User: What surface does this antibody Fv cover on its target, a twin-arginine translocation signal domain-containing protein from Alphaproteobacteria?

Target: MTKTQLSRRGFIGATGGALVGAAVMPAALQAAEIPVLHADGIHDDTHALEALFAGRPVQVVRENVVARYENGTVRLINGHYLTSRPVRARSEANVYTGHCTFRVGDGPALPYPELQQLA

Starting design: VH: QVQLVQSGAEVKKPGASVKVSCKASGYTSDADLSHWVRQAPGQGLEWMGRIRPYSGETKYAPRLQDRVTMTRDTSTSTVYMELSSLRSEDTAVYYCARQHLPYFPEEPDYLYWGQGTTVTVSS VL: DVVMTQSPLSLPVTLGQPASISCKSSQSLVHSKGYTMLNWFQQRPGQSPRRLIYKLSNRASGVPDRFSGSGSGTDFTLKISRVEAEDVGVYYCMQDRQYPRTFGQGTRLEIK

Predicted complex (target, then binder):
Amino acid sequence: MTKTQLSRRGFIGATGGALVGAAVMPAALQAAEIPVLHADGIHDDTHALEALFAGRPVQVVRENVVARYENGTVRLINGHYLTSRPVRARSEANVYTGHCTFRVGDGPALPYPELQQLA
Amino acid sequence: QVQLVQSGAEVKKPGASVKVSCKASGYTSDADLSHWVRQAPGQGLEWMGRIRPYSGETKYAPRLQDRVTMTRDTSTSTVYMELSSLRSEDTAVYYCARQHLPYFPEEPDYLYWGQGTTVTVSS
Amino acid sequence: DVVMTQSPLSLPVTLGQPASISCKSSQSLVHSKGYTMLNWFQQRPGQSPRRLIYKLSNRASGVPDRFSGSGSGTDFTLKISRVEAEDVGVYYCMQDRQYPRTFGQGTRLEIK
């Protein structure tokens, strides 16, 4: 898996269709495809958020959305998130949110993510 | 505001199926849920299931999941509920209800109702 | 399934007097952050249901302030401070904490 400056700098990545290293597919086939973080409250962001909480890169596609992982801390600004389950995260993961909405399934809109702690 | 208009009353025989429509007009959101609730004569309300019109994703009450199917037609802003293998106890008024899930936690939760559709199952 | 039990099932009230309807759930309706997923509905004769209260105590748009909801995780109360003629109908509690969504049996409010 590639940890790039693009991933850290606001988790603003290339579009889902513009895979890095498409011309070098043999090596890239072992790298996980970078999940898209839609942050629109409509598309299921479960997989992308879990990747983010694991410190893996995500592709942020909405303008003004900040989604960063830095030293065990996840920072989320201006995103609206729908997930199918509580986000699986390490115990005591630090989360900072600003102007965000989180919803698990059809549940209530919350200003913070619901987390399912991993052992 | 959303207005919900349902299809007309139906009379069916046991073992048949019925398909009720619910057309939405006015403001709708891709985050909305469309619910179906029925009420047998003189009885209370029973939640049957819901569909997300944007995606087509459904959830059904376990009592009905083997007989109920919910679909939608996005081009006409219409959702459908089909109930198969009808029995006399399925005689009820069937309501659609549209829930505007709030986009922000402080926003109100809105719920709009159709006028109801009477389905009578008799031999 | 979460069982919702209402009392009383029939509630005759004198115009202008308060009314109180109880609802109990078989499980806690408290969400992880303290939100309580309890609703109250009114169904006037011959009409579709109308939501009065959501998330325990929030009045829906257009609902008069004489209606109020309160309660704990499993015991809930709908109060009408002064009953008016237009309040005649059946009242239902409903939980949306989990699926299937379930309703109480209903309380028929009548004017004496």

Model: It covers several loops and neighboring strands. VH meets target Ile42, His80, Thr101, Arg103 and Asp106, while VL CDR-L1 lies along target Pro108 to Glu114. All structures and outcomes here are computed, with no experimental check.

Numbering is sequential along each chain, and binder residues are marked VH or VL. Each variant is built on and compared with the incumbent, the best design so far.

User: What does VH p.Tyr54Ser do?

Model: It is predicted to weaken binding. VH Tyr54 in CDR-H2 rests against target Ile42, and with serine the complex cannot be placed reliably. A small polar side chain probably leaves that hydrophobic residue poorly covered.

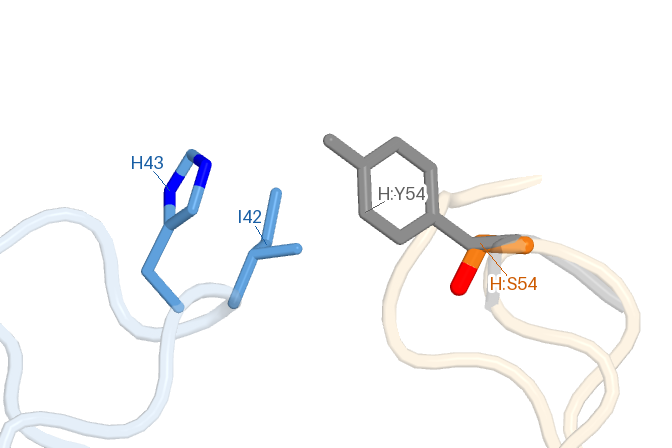
VH p.Tyr54Ser near target Ile42 and His43, with the old side chain gray, the new one orange and target residues blue. These views use one predicted model apiece and draw its polar contacts as dashes; the text counts only contacts that most of the models share.

User: And VH p.Asp30Gly / VL p.His31Lys?

Model: The calculation strongly disfavors the pair. VH Asp30 in CDR-H1 touches target Ile42, and VL His31 in CDR-L1 lies against target Pro108. The variant has no dependable binding geometry, and either substitution could be responsible.

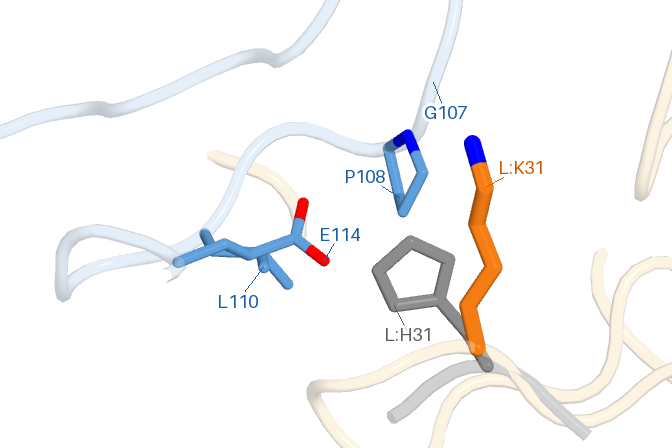
VL p.His31Lys, overlaid on the incumbent's pose, with target Gly107, Pro108, Leu110 and Glu114.

User: How does VH p.Asp30Leu fare?

Model: It is a far poorer predicted binder. Leucine might seem a natural partner for target Ile42, yet the aspartate's contact gives way to an uncertain pose. Hydrophobicity alone appears insufficient here.

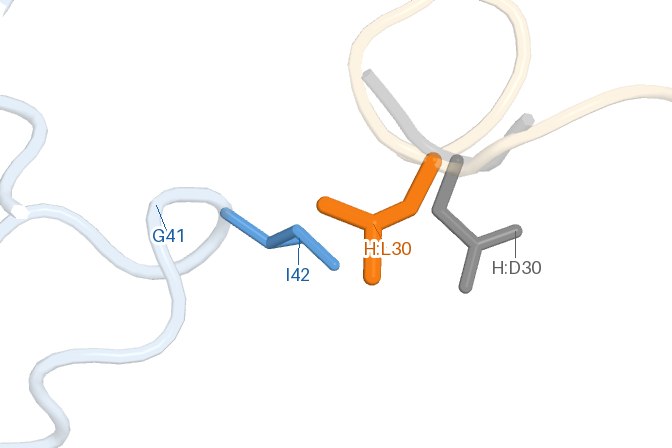
VH p.Asp30Leu, overlaid on the incumbent's pose, with target Gly41 and Ile42.

User: What about VL p.Lys33Val?

Model: This is predicted to strengthen binding greatly, and it becomes the incumbent. The CDR-L1 lysine leans on target Tyr112, whereas valine meets target Leu110, a compatible nonpolar partner. VH Phe104 also reaches target Thr101 and VL Tyr35 reaches target Pro108, while VH Pro105 leaves target Pro111. The benefit may therefore involve a broader resettling of the loops.

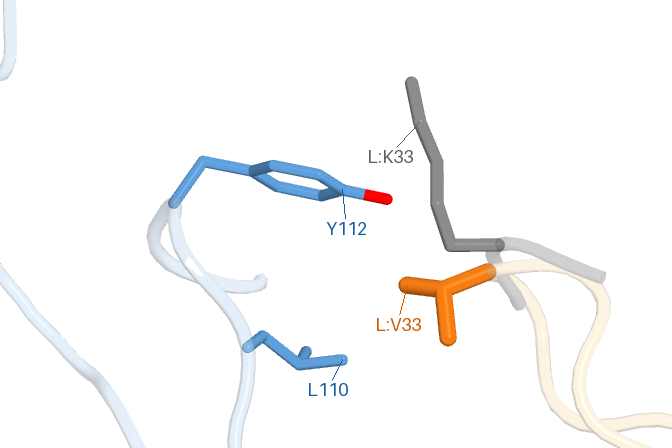
VL p.Lys33Val with target Leu110 and Tyr112.

User: What happens with VH p.Asp30Ile?

Model: It is computed to be unfavorable. Isoleucine touches target Ile42 as aspartate does, but VH Arg52 loses its contact with target Leu82. The branched side chain may disturb the neighboring loop without adding a partner.

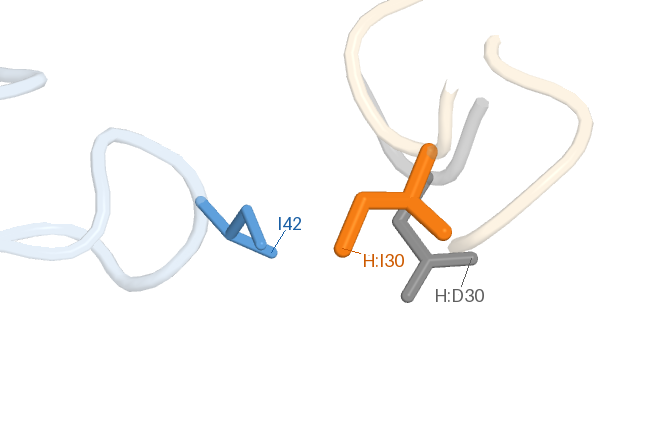
VH p.Asp30Ile beside target Ile42.

User: And VH p.Pro102Val?

Model: It is predicted to be strongly deleterious. The backbone of VH Pro102 in CDR-H3 hydrogen-bonds to target Arg103, and the valine variant finds no trustworthy pose. Proline's ring plausibly holds the loop in the shape that bond needs.

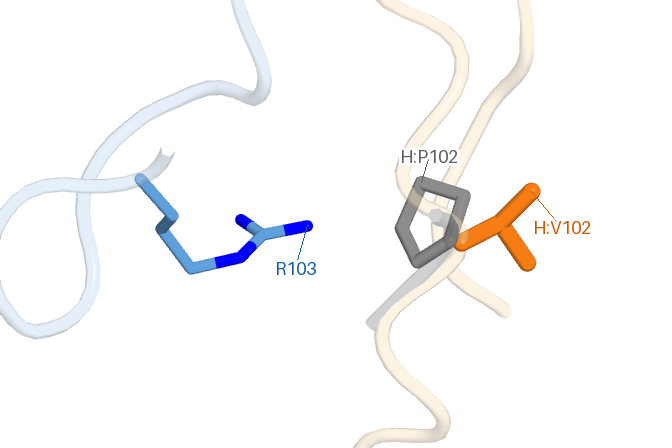
VH p.Pro102Val, overlaid on the incumbent's pose, with target Arg103.

User: How does VH p.Leu101His compare?

Model: It is a much poorer predicted binder. Histidine keeps this CDR-H3 leucine's packing against target Arg103 and adds a hydrogen bond to it, while VH Pro105 regains target Pro111. However, VH Arg52 loses both target Leu82 and its hydrogen bond to the target Gly105 backbone, and VH Phe104 loses target Thr101. The local bond seems to come at the expense of the surrounding fit.

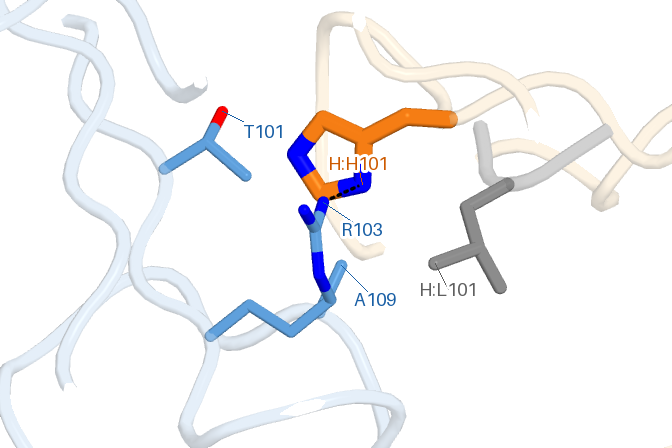
VH p.Leu101His with target Thr101, Arg103 and Ala109.

User: What of VH p.Asp30Asn?

Model: The calculation disfavors it. Asparagine preserves the contact with target Ile42, but VH Arg52 again parts from target Leu82. Since this similarly sized amide falls short, as leucine and isoleucine do, aspartate's charge may help organize the nearby loops.

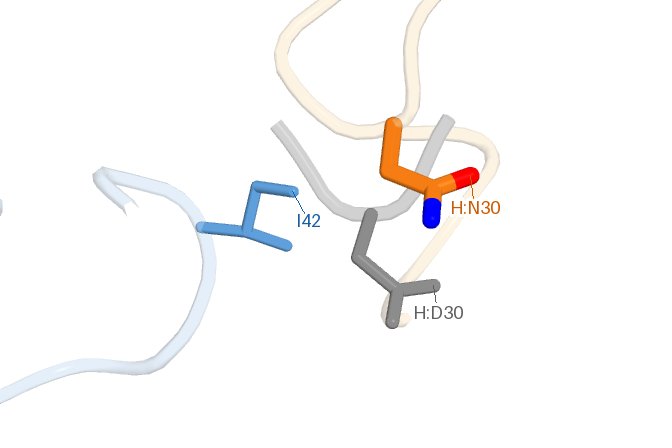
VH p.Asp30Asn beside target Ile42.

User: What does VL p.Gly34Arg do?

Model: It is predicted to be beneficial, and joins VL Val33 in the incumbent. Glycine has no stable target contact, whereas arginine reaches from CDR-L1 to lie against target Glu114, on a helix, and form a salt bridge with it. VL Tyr35 gains a hydrogen bond to the target Ala109 backbone, although VL Val33 leaves target Leu110. The new interactions apparently outweigh that loss.

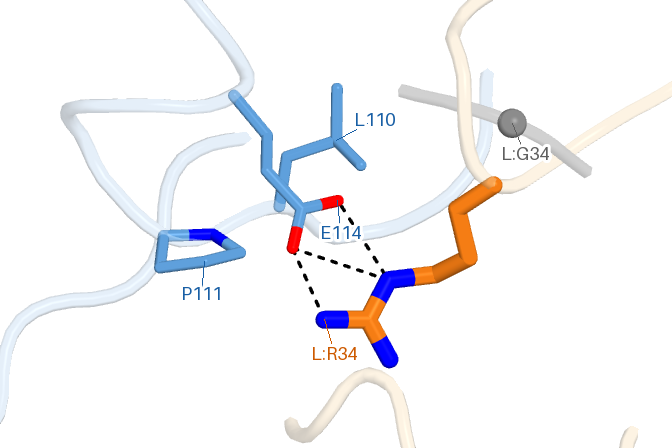
VL p.Gly34Arg with target Leu110, Pro111 and Glu114.

User: And VH p.Leu101Pro?

Model: Binding is predicted to weaken. Both residues sit against target Arg103, so the contacts do not explain the difference.

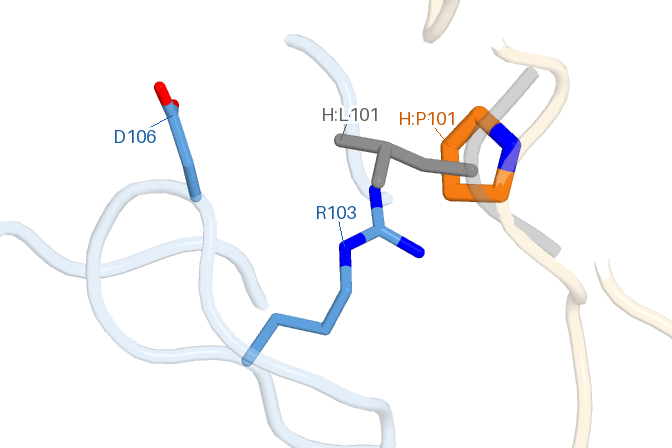
VH p.Leu101Pro with target Arg103 and Asp106.

User: How about VH p.Arg52Phe / VH p.Leu101Tyr?

Model: Together they are computed to be very unfavorable. VH Arg52 in CDR-H2 forms a salt bridge with target Asp106 and hydrogen-bonds to the target Gly105 backbone, neither of which a phenylalanine side chain can do. Tyrosine might also crowd target Arg103 where leucine fits. No reliable pose emerges, and the two effects cannot be separated.

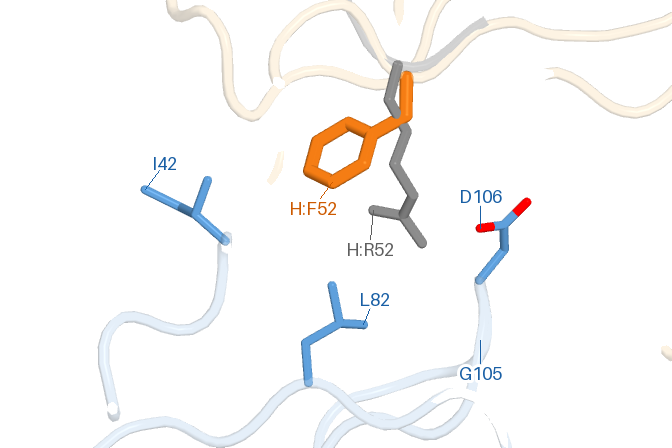
VH p.Arg52Phe, overlaid on the incumbent's pose, with target Ile42, Leu82, Gly105 and Asp106.

User: What comes of VL p.His31Arg?

Model: It is predicted to be neutral, so the incumbent stays. Like histidine, arginine contacts target Pro108 and Leu118. It adds a hydrogen bond between its backbone and that of target Ala119, perhaps offset by VH Pro105 losing target Leu110.

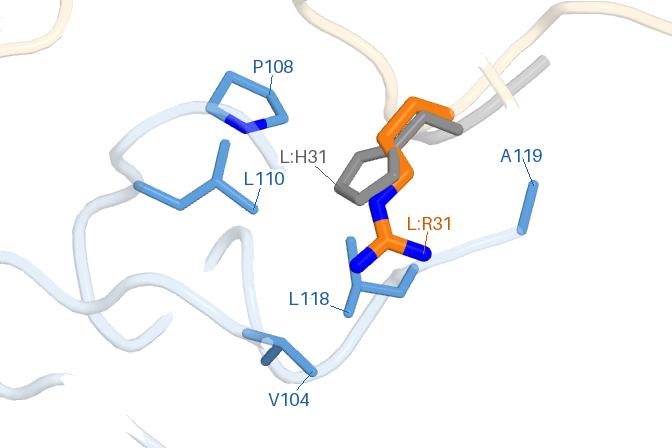
VL p.His31Arg with target Val104, Pro108, Leu110, Leu118 and Ala119.

User: And VL p.His31Tyr / VL p.Val33Lys?

Model: This variant is a better predicted binder, and both substitutions enter the incumbent. Tyrosine keeps histidine's contacts with target Pro108 and Leu118, adds target Leu110, and bonds backbone to backbone with target Ala119. The restored lysine, like valine, only grazes target Gln117. VL Val30 picks up target Ala119, and target Leu110 gains VL Arg34 while losing VH Pro105.

The larger ring plausibly suits this nonpolar patch, and valine may matter less once it is off target Leu110. Still, neither substitution can be credited alone.

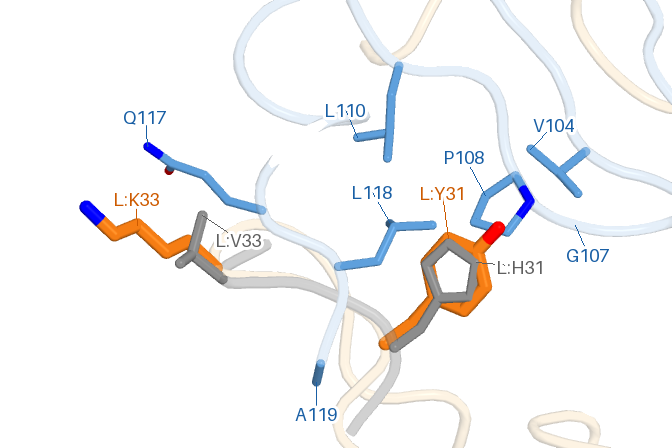
VL p.His31Tyr / VL p.Val33Lys with target Pro108, Leu110, Gln117, Leu118 and Ala119.

User: What about VH p.Arg50Lys?

Model: Predicted binding is about the same, and arginine stays. Either CDR-H2 side chain forms a salt bridge with target Asp106, suggesting that positive charge is the shared asset. VL Arg34 gains packing with target Glu114, and VL Tyr35 with target Ala109. Against that, VH Glu57 approaches the like-charged target Asp106, VL Val30 and VL Tyr31 release target Ala119, and VL Arg34 leaves target Leu110.

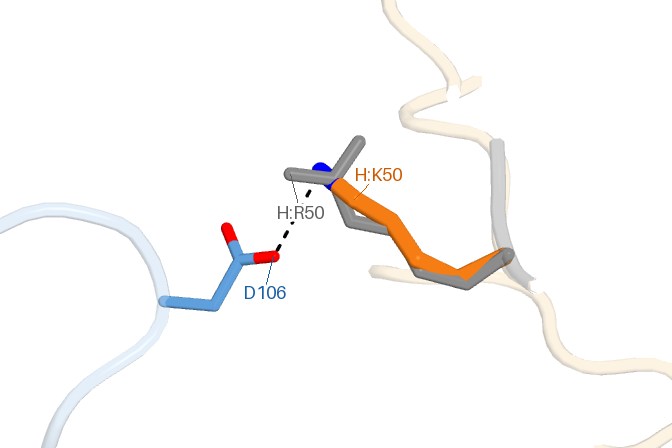
VH p.Arg50Lys beside target Asp106.

User: How does VH p.Lys59Arg fare?

Model: The calculation shows no real preference, leaving the incumbent in place. This CDR-H2 lysine only brushes target Asp106 and arginine makes no lasting contact, so the position looks peripheral.

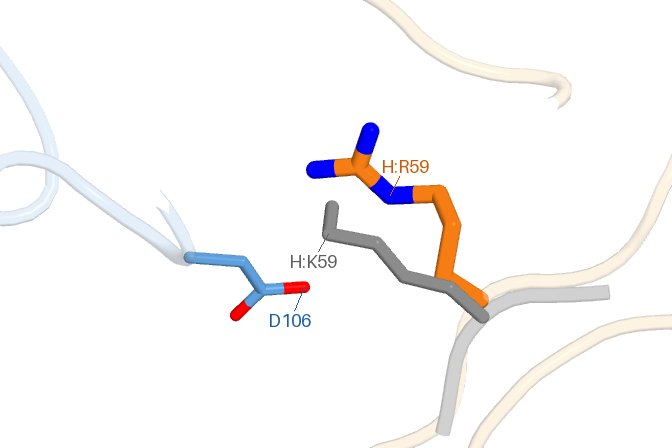
VH p.Lys59Arg near target Asp106.

User: And VL p.Arg34Met?

Model: It is computed to be neutral and is not carried forward. Methionine trades arginine's salt bridge to target Glu114 and contact with target Leu110 for packing against target Pro111 and Glu114. VL Ser32 and the VL Lys33 backbone now hydrogen-bond to that glutamate, while VL Val30, VL Tyr31 and VL Arg97 lose their contacts with target Ala119. A long side chain with polar neighbors can apparently stand in for the charge pair.

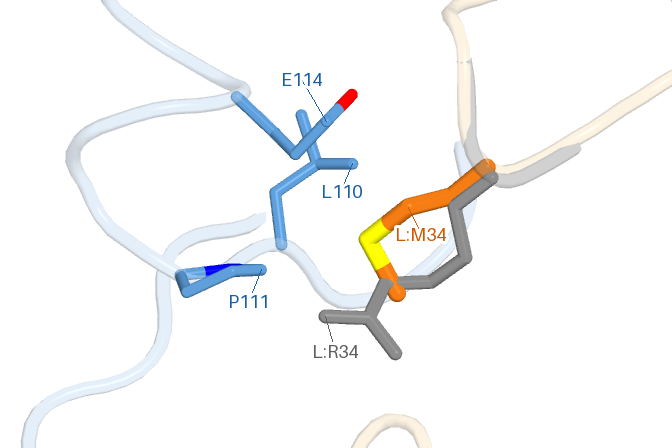
VL p.Arg34Met with target Leu110, Pro111 and Glu114.

User: Which design ranks highest overall?

Model: The one differing from the start by VL p.His31Tyr / VL p.Gly34Arg. It is a far better predicted binder than the starting design, with a confidently modelled interface.

Its sequence: VH: QVQLVQSGAEVKKPGASVKVSCKASGYTSDADLSHWVRQAPGQGLEWMGRIRPYSGETKYAPRLQDRVTMTRDTSTSTVYMELSSLRSEDTAVYYCARQHLPYFPEEPDYLYWGQGTTVTVSS VL: DVVMTQSPLSLPVTLGQPASISCKSSQSLVYSKRYTMLNWFQQRPGQSPRRLIYKLSNRASGVPDRFSGSGSGTDFTLKISRVEAEDVGVYYCMQDRQYPRTFGQGTRLEIK

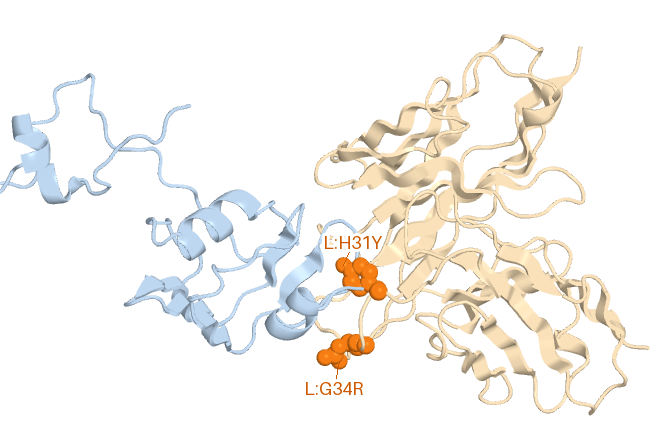
The whole final complex, with the target pale blue, the binder pale orange and side chains that differ from the start as orange spheres.

User: What does this target want from a binder?

Model: The predictions favor positive charge around target Asp106, from VH Arg52 and either arginine or lysine at VH position 50, supported by packing from VH Leu33 and a hydrogen bond from VL Tyr99. They favor VH Asp30 and the aromatic VH Tyr54 beside target Ile42. In CDR-H3, VH Leu101 and VH Pro102 are preferred against target Arg103, while VH Tyr103 and VH Phe104 engage target His80 and Thr101.

In CDR-L1, the favored design spreads VL Tyr31 and VL Tyr35 over target Pro108 and Leu110. A long side chain at VL position 34, arginine or methionine, reaches target Glu114.

The calculations argue against serine at VH position 54, leucine, isoleucine or asparagine at VH 30, histidine or proline at VH 101, and valine at VH 102. Several of these keep the local contact yet are predicted to bind less well, so a preserved contact is not enough to justify a substitution.